# Redesigning a nanobody against a Haemonchus placei Sushi domain-containing protein

The target is a Sushi domain-containing protein from Haemonchus placei: MGKCSDGREEALPGVCMPLTPPTNGLITYIQAGRQENFEIGTTALLYCMASHAVTGQATVVCSKDGWQPSSGLGTCDPTERQN

The starting nanobody, numbered sequentially along its chain, is: QVQLQESGGGLVQAGGSLRLSCAASGGTSNIILMAWFRQAPGKAREFAAGIVVSNGRTDYEDSVKGRFTISRDNAKNTMYLQMNSLKPEDTAVYYCAANSNPYGGSVSDPNQYNYWGKGTQVTVSS

In silico complex, binder last:
Amino acid sequence: MGKCSDGREEALPGVCMPLTPPTNGLITYIQAGRQENFEIGTTALLYCMASHAVTGQATVVCSKDGWQPSSGLGTCDPTERQN
Amino acid sequence: QVQLQESGGGLVQAGGSLRLSCAASGGTSNIILMAWFRQAPGKAREFAAGIVVSNGRTDYEDSVKGRFTISRDNAKNTMYLQMNSLKPEDTAVYYCAANSNPYGGSVSDPNQYNYWGKGTQVTVSS
């Protein structure tokens, strides 16, 4: 296993770690390759539940350096109907 | 390209039930989200219910929670909307929608959906 001794997380070649969905959100993956793992090129998509909107990034893509942008997916914040 | 065909609309008395169907055909393997939207006369099209194809997770607009149930049969590529306890306020054209493009966002945003059916009329009389 390729973990660093200093506690720094290291992505395994060709895969990215699963992301945790935010409250009132869900994450769907468009997978690259044939494996269930999240290979380079896999896109993670944040979908917010009804009455919520994405704040921040709605997509990230798996690269050799992990999910990009490295800030990760955003959050799902309540919206108000205005009229 | 994906084609969506709604069926099951009609006239029903308040308190009654209807079941809408949306059959998907064409390049359906790329579908990520499916949803029902509705549009009442003179109003904007609004989200009613949605389903995530990969895991079956559902979501509902507040005014239909507990009355409407969305489901999907993966083998038939068909989405359903069971509508119970119907009210005159539910009168609308109901549209089936699907998303196959990899853009995140709110499931209730109609701009998330790049395929639309022609709609089916639901009329609820008092």

All structures and outcomes here are computed, and none has been confirmed by experiment.

## Mutant 1: I32->F, L33->F, V107->L

The starting nanobody is the first template. Its CDR1 residue I32 rests against target T28, I30 and Y47, and L33 also meets Y47. In CDR3, V107 lies against target Y47, C48 and M49 and shares a backbone hydrogen bond with C48.

For this mutant, predicted binding is about the same, so the template stays. F33 still meets Y47, but F32 keeps only I30, and L107 only Y47 and the backbone bond. Binder N99 and Y103 lose their hydrogen bonds to Y47. The extra bulk appears to buy nothing.

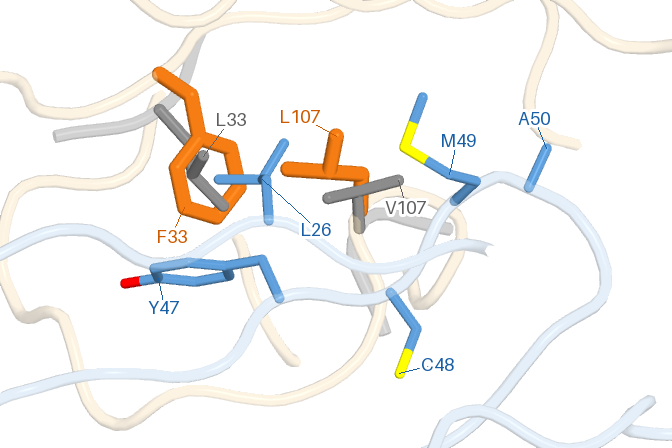
V107->L and L33->F near target Y47, C48 and M49, with old side chains gray, new ones orange and target residues blue. In every panel, a dashed line is a polar contact in that particular model; the text counts only contacts that most of the models share.

## Mutant 2: L33->I, P102->S, G104->A

Binder L33 leans on target Y47. In CDR3, P102 grazes target I30, L45 and T59, while G104 skims L45, L46, Y47, A58 and T59.

The change is predicted to hurt binding, and no reliable bound arrangement emerges. Replacing a proline and a glycine may alter the loop's shape, though the three effects cannot be separated.

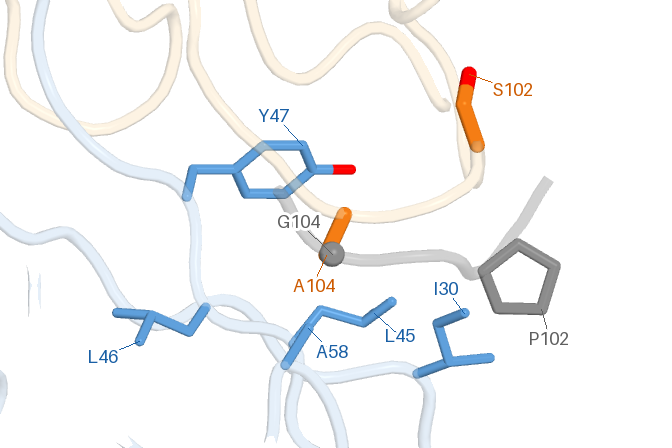
G104->A and P102->S near target I30, L45, L46, Y47 and A58.

## Mutant 3: Q112->L

Q112, in the binder's CDR3, only brushes target Y47.

Carrying leucine here, the binder improves in predicted binding and becomes the template. L112 settles against Y47. Elsewhere, the backbone of binder G104 gains a hydrogen bond to target T59, while that of Y103 loses its bond to Y47. A nonpolar side chain probably suits the tyrosine ring better than glutamine's amide does.

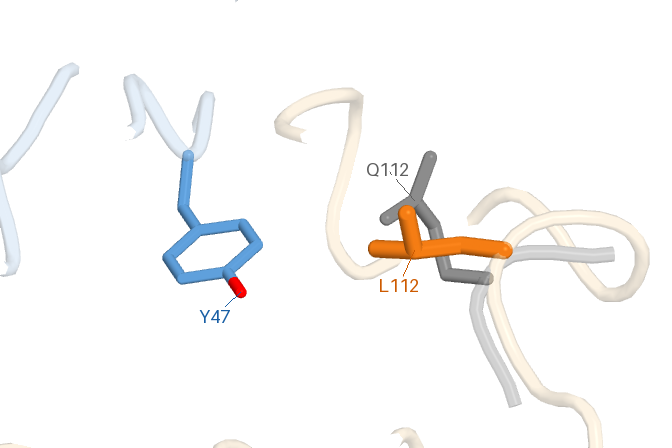
Q112->L beside target Y47.

## Mutant 4: N99->Y, P102->L, G105->D

Binder N99 hydrogen-bonds to target Y47, and P102 lightly touches I30, T43, L45 and T59. G105 pairs its backbone with those of target L46 and C48.

The modelled interface binds far worse, with no dependable placement of the nanobody. Aspartate may put unwelcome bulk and charge where the backbones meet, but the other replacements could contribute.

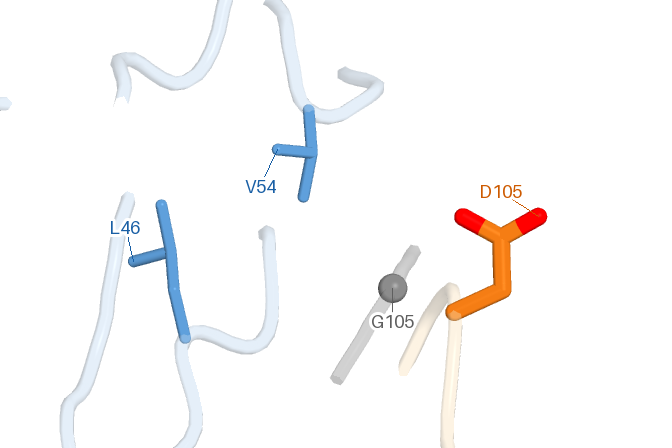
G105->D near target L46 and V54.

## Mutant 5: P102->W, G104->W, S108->M

Binder P102 sits loosely by target I30 and L45, G104 makes a backbone hydrogen bond to T59, and S108 rests on A50.

These replacements badly hurt predicted binding and leave the complex uncertain. Two tryptophans are probably more than this closely fitting stretch of CDR3 can accommodate.

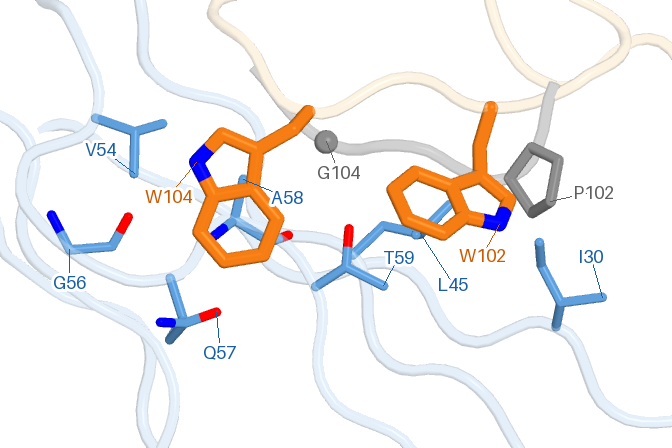
P102->W and G104->W laid onto the template's pose, near target I30, L45, V54 and T59.

## Mutant 6: P102->T, Y103->L, L112->M

Binder P102 and Y103 make only glancing contacts around target L45 and T59, while L112 lies against Y47.

Relative to the template, predicted binding is impaired. T102 now meets target I30, the L103 backbone hydrogen-bonds to Y47, and M112 stays on Y47, but binder G104 loses its bond to T59. With gains as well as a loss, the contacts do not clearly explain the decline.

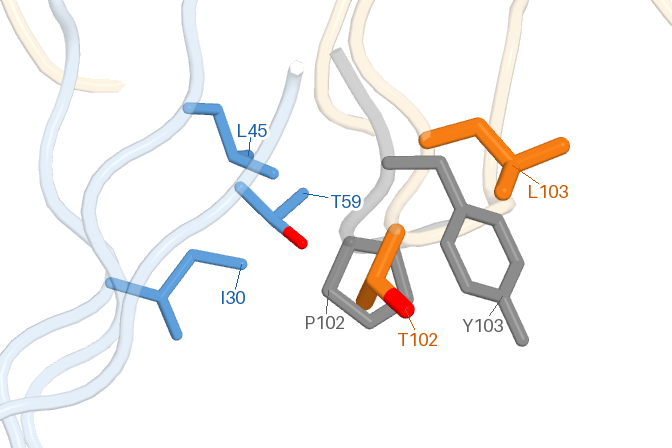
P102->T and Y103->L near target I30, L45 and T59.

## Mutant 7: D59->G, G105->S, S108->N

In the binder's CDR2, D59 touches target M49 and hydrogen-bonds to the A50 backbone. S108 also contacts A50, and G105 pairs with L46 and C48.

This mutant is expected to bind far worse, and its position on the target is unresolved. Glycine removes the side chain that reaches M49 and A50, which may compound a disturbance in CDR3.

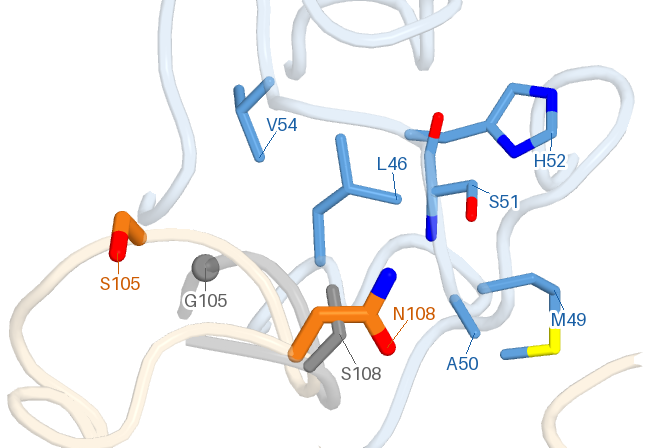
G105->S and S108->N laid onto the template's pose, near target L46, M49, A50 and V54.

## Mutant 8: V52->T, Y103->L, G104->S

Binder V52, in CDR2, sits against target L26. Y103 grazes L45, Y47 and T59, and the G104 backbone bonds to T59.

The change sharply weakens computed binding, leaving no trustworthy contacts to inspect. Threonine brings a hydroxyl to a nonpolar contact and serine restricts a flexible glycine position, so either could be costly.

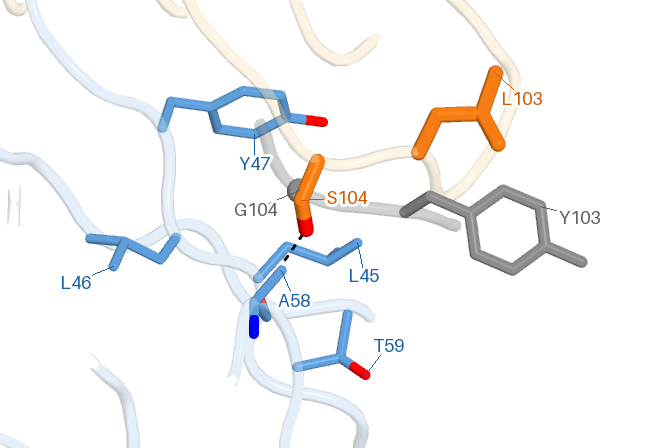
G104->S and Y103->L near target L45, Y47, A58 and T59.

## Mutant 9: S54->N, R57->A, G105->Y

In the binder's CDR2, S54 just reaches target T28 and R57 lies along L26. G105 holds the backbone pairing with L46 and C48.

With these replacements, the binder is severely impaired in predicted binding and finds no convincing fit. A tyrosine ring probably crowds the paired backbones, and alanine may be too short to cover L26.

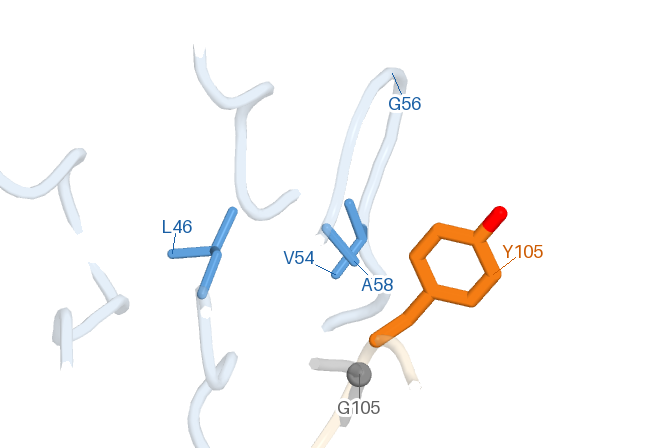
G105->Y laid onto the template's pose, near target L46, V54, G56 and A58.

## Mutant 10: D59->E, G104->R, G105->S

All three binder residues make hydrogen bonds: D59 to target A50, G104 to T59, and G105 to L46 and C48.

The predicted interface binds far worse, and its geometry is uncertain. Losing both adjacent glycines plausibly keeps CDR3 from lying close to the target strand, although the longer acid at 59 may also matter.

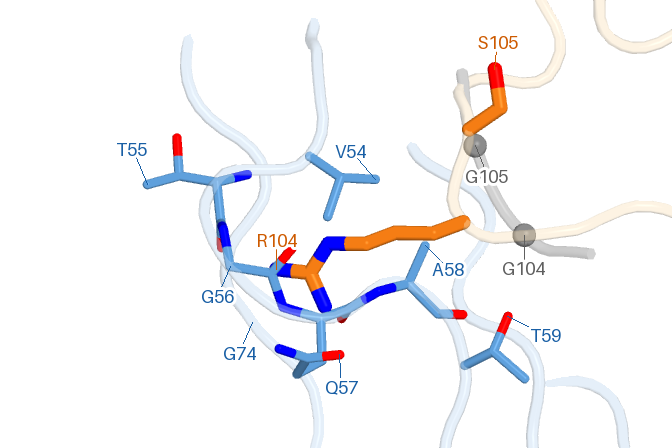
G105->S and G104->R laid onto the template's pose, near target V54, A58 and T59.

## Mutant 11: I32->L, S54->R, Y103->T

In the template, I32 contacts target I30, L45 and Y47. S54 brushes T28, and Y103 skims L45, Y47 and T59.

The change helps predicted binding, and this mutant becomes the template. R54 hydrogen-bonds to the backbone of target Y29, while L32 and T103 touch the target only lightly. Arginine's reach may explain the gain, but no mutant tests it alone.

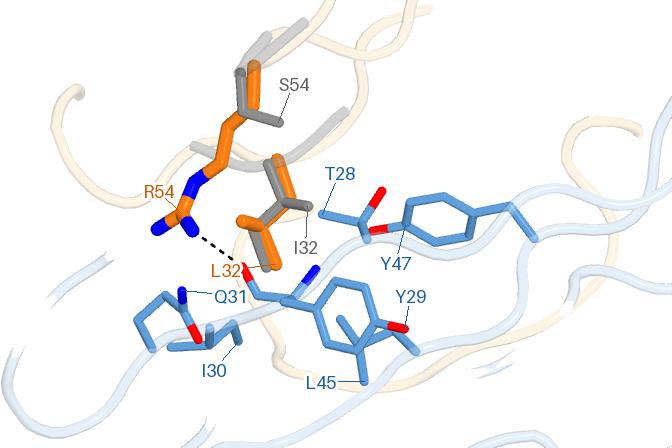
I32->L and S54->R near target T28, Y29, I30, L45 and Y47.

## Mutant 12: T103->D, G105->I, S106->W

Binder T103 lies loosely by target L45, Y47 and T59. G105 pairs with L46 and C48, and S106 hydrogen-bonds to the H52 backbone.

Carrying this trio, the binder falls far below the template in expected binding and cannot be placed reliably. Branched isoleucine may obstruct the backbone pairing, while tryptophan trades a small hydroxyl for a large ring system.

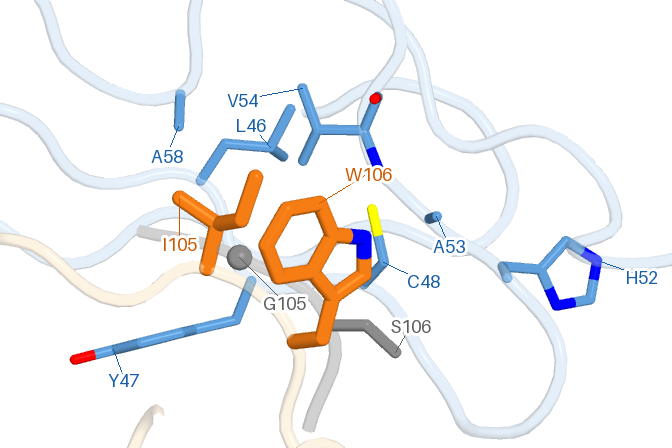
G105->I and S106->W near target L46, C48, H52 and V54.

## Mutant 13: L32->G, T103->V, G105->T

Binder L32 and T103 both graze target L45 and Y47, close to where G105 bonds to L46 and C48.

For this mutant, modelled binding is far worse, with no well-defined complex. Threonine branches next to the backbone, as isoleucine does, and may be similarly awkward at 105. Removing the side chain at 32 could add to the loss.

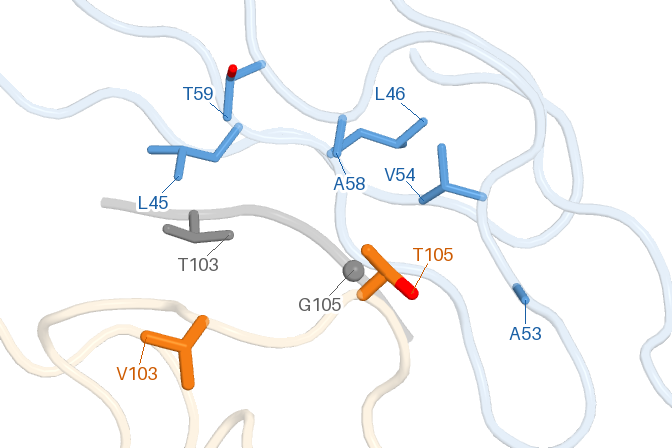
G105->T and T103->V near target L45, L46, V54 and T59.

## Mutant 14: D59->I, N99->D, G105->S

Binder D59 contacts target M49 and bonds to the A50 backbone. N99 only brushes Y47 in this template, and G105 pairs with L46 and C48.

The change hurts predicted binding. S105 keeps the backbone pairing, so a small side chain can apparently fit. D99 hydrogen-bonds to target Y47, binder P102 meets I30, and I59 touches L26 and M49 but gives up the A50 bond. Binder V52 also leaves L26, and R54 releases Y29. These CDR2 losses may outweigh the gains.

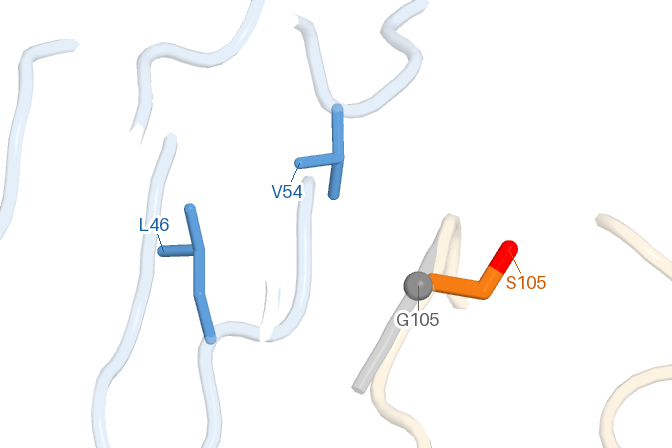
G105->S near target L46 and V54.

## Mutant 15: L112->Q

Binder L112 rests against target Y47, and this replacement restores the starting glutamine.

With Q112, the binder is greatly impaired in predicted binding and has no credible docked position. This lone replacement supports the value of nonpolar contact with Y47. The starting nanobody does dock with glutamine here, so the size of the penalty seems to depend on the surrounding sequence.

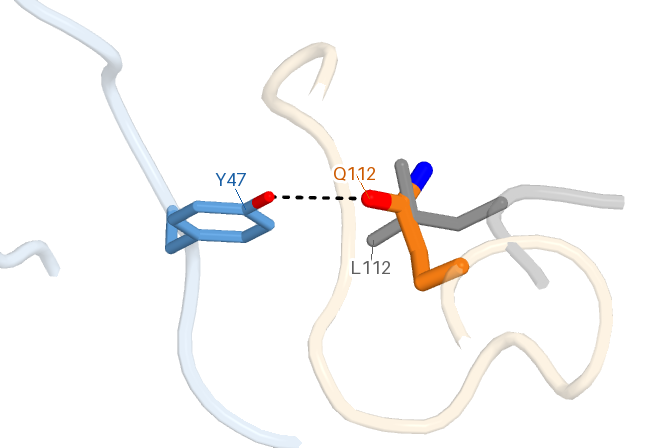
L112->Q beside target Y47.

## Mutant 16: G105->F

Binder G105 engages target L46 and C48 through backbone hydrogen bonds.

For the phenylalanine mutant, the computed interface binds far worse and has no reliable structure. Here the loss belongs to position 105 alone. The likely reason is that a large ring has no room where the two backbones approach so closely.

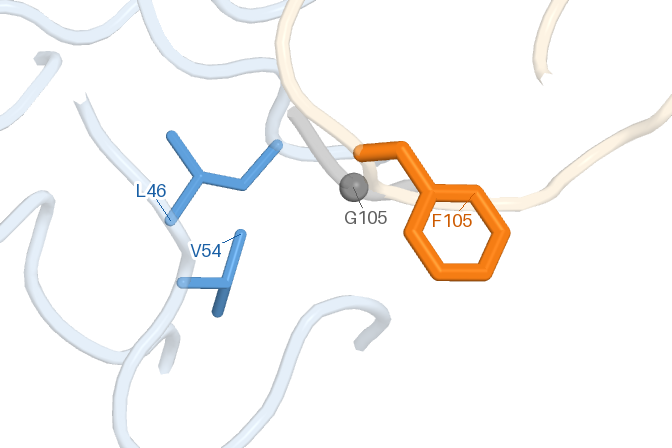
G105->F near target L46 and V54.

## Mutant 17: L32->I, D59->E, L112->D

Binder L32 skims target I30, L45 and Y47. D59 touches M49 and bonds to A50, and L112 lies on Y47.

The change strongly hurts predicted binding. I32 meets target Y47 and binder P102 gains L45, but E59 keeps only M49, and D112 makes no lasting contact. Losing the leucine on Y47 is a likely cause, consistent with L112->Q, and the missing A50 bond may add to it.

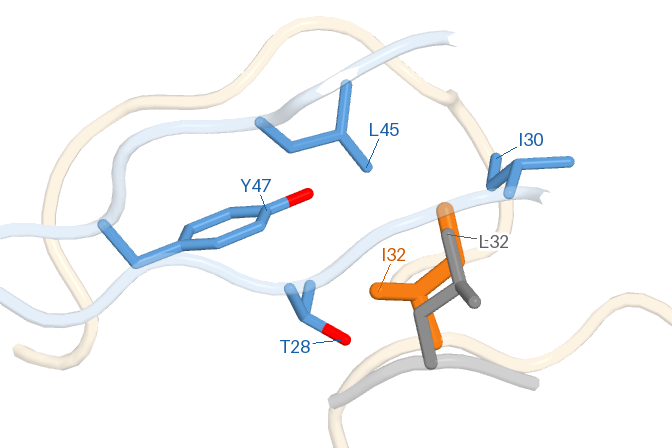
L32->I near target T28, I30, L45 and Y47.

## Mutant 18: N55->R, P102->R, G104->N

Binder N55, in CDR2, just reaches target L26. P102 grazes I30, L45 and T59, and the G104 backbone bonds to T59.

Carrying these replacements, the binder is predicted to bind much more weakly than the template, and its placement is unclear. Arginine at 102 may suit the nonpolar I30 and L45 poorly, and replacing G104 may distort the loop.

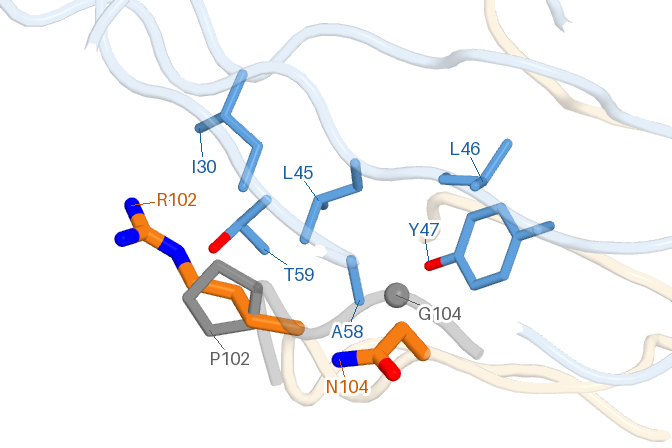
G104->N and P102->R near target I30, L45, Y47 and T59.

## Mutant 19: V52->L, R57->L, S100->T

In the template, V52 contacts target L26 and Y47, and R57 lies along L26. S100, in CDR3, has no consistent contact with the target.

This mutant is predicted to bind better and becomes the template. L52 and L57 keep the same partners, and T100 still makes no stable contact. Elsewhere, binder L32 and P102 close onto target L45, and N55 hydrogen-bonds to the I27 backbone. The leucines may fit the nonpolar L26 better and help nearby loops settle, though none of the three replacements is tested alone.

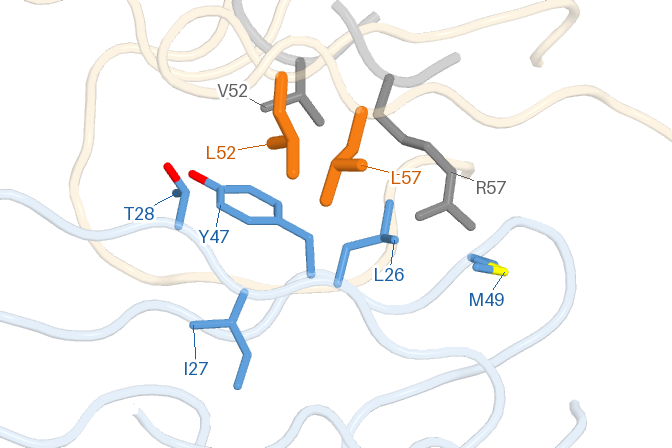
V52->L and R57->L near target L26, I27, Y47 and M49.

## The final design

Mutant 19 is the best design overall, with far better predicted binding than the start. It carries I32->L, V52->L, S54->R, R57->L, S100->T, Y103->T and Q112->L.

Its sequence is: QVQLQESGGGLVQAGGSLRLSCAASGGTSNILLMAWFRQAPGKAREFAAGILVRNGLTDYEDSVKGRFTISRDNAKNTMYLQMNSLKPEDTAVYYCAANTNPTGGSVSDPNLYNYWGKGTQVTVSS

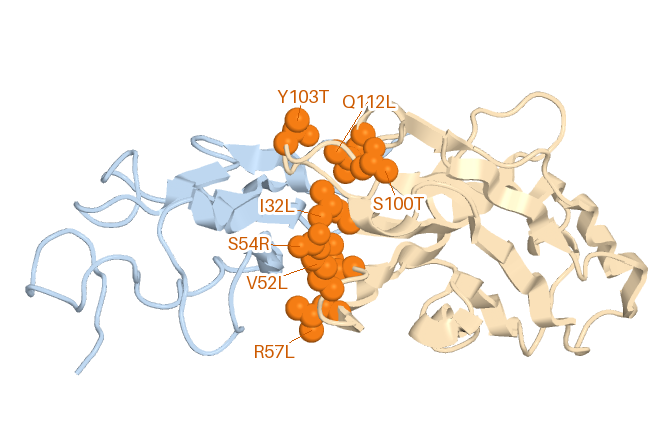
The final complex, with the target pale blue, the binder pale orange and side chains that differ from the start as orange spheres.

## What this target wants

The predictions favor a CDR3 that lies tightly along the target strand containing L46, Y47 and C48, held by backbone hydrogen bonds from binder G105 and V107. Small serines at 106 and 108 bond to the backbones of target H52 and S51.

Around that pairing, they favor aliphatic side chains. Binder L33, L52, V107 and L112 surround target Y47, with L112 the best-supported gain. L52 and L57 cover target L26, while L32 and P102 cover L45. Polar side chains appear useful where they can hydrogen-bond: binder N55 to target I27, N99 to Y47, and D59 to A50, which framework F47 also touches. R54 is retained, but its bond to Y29 is not among the final contacts.

The predictions argue most clearly against bulk at binder position 105 and a polar or charged residue at 112. Every mutant that replaces D59, P102, G104 or G105 also fares worse. Of those four, only G105 is tested alone, but keeping them all is the choice the predictions favor.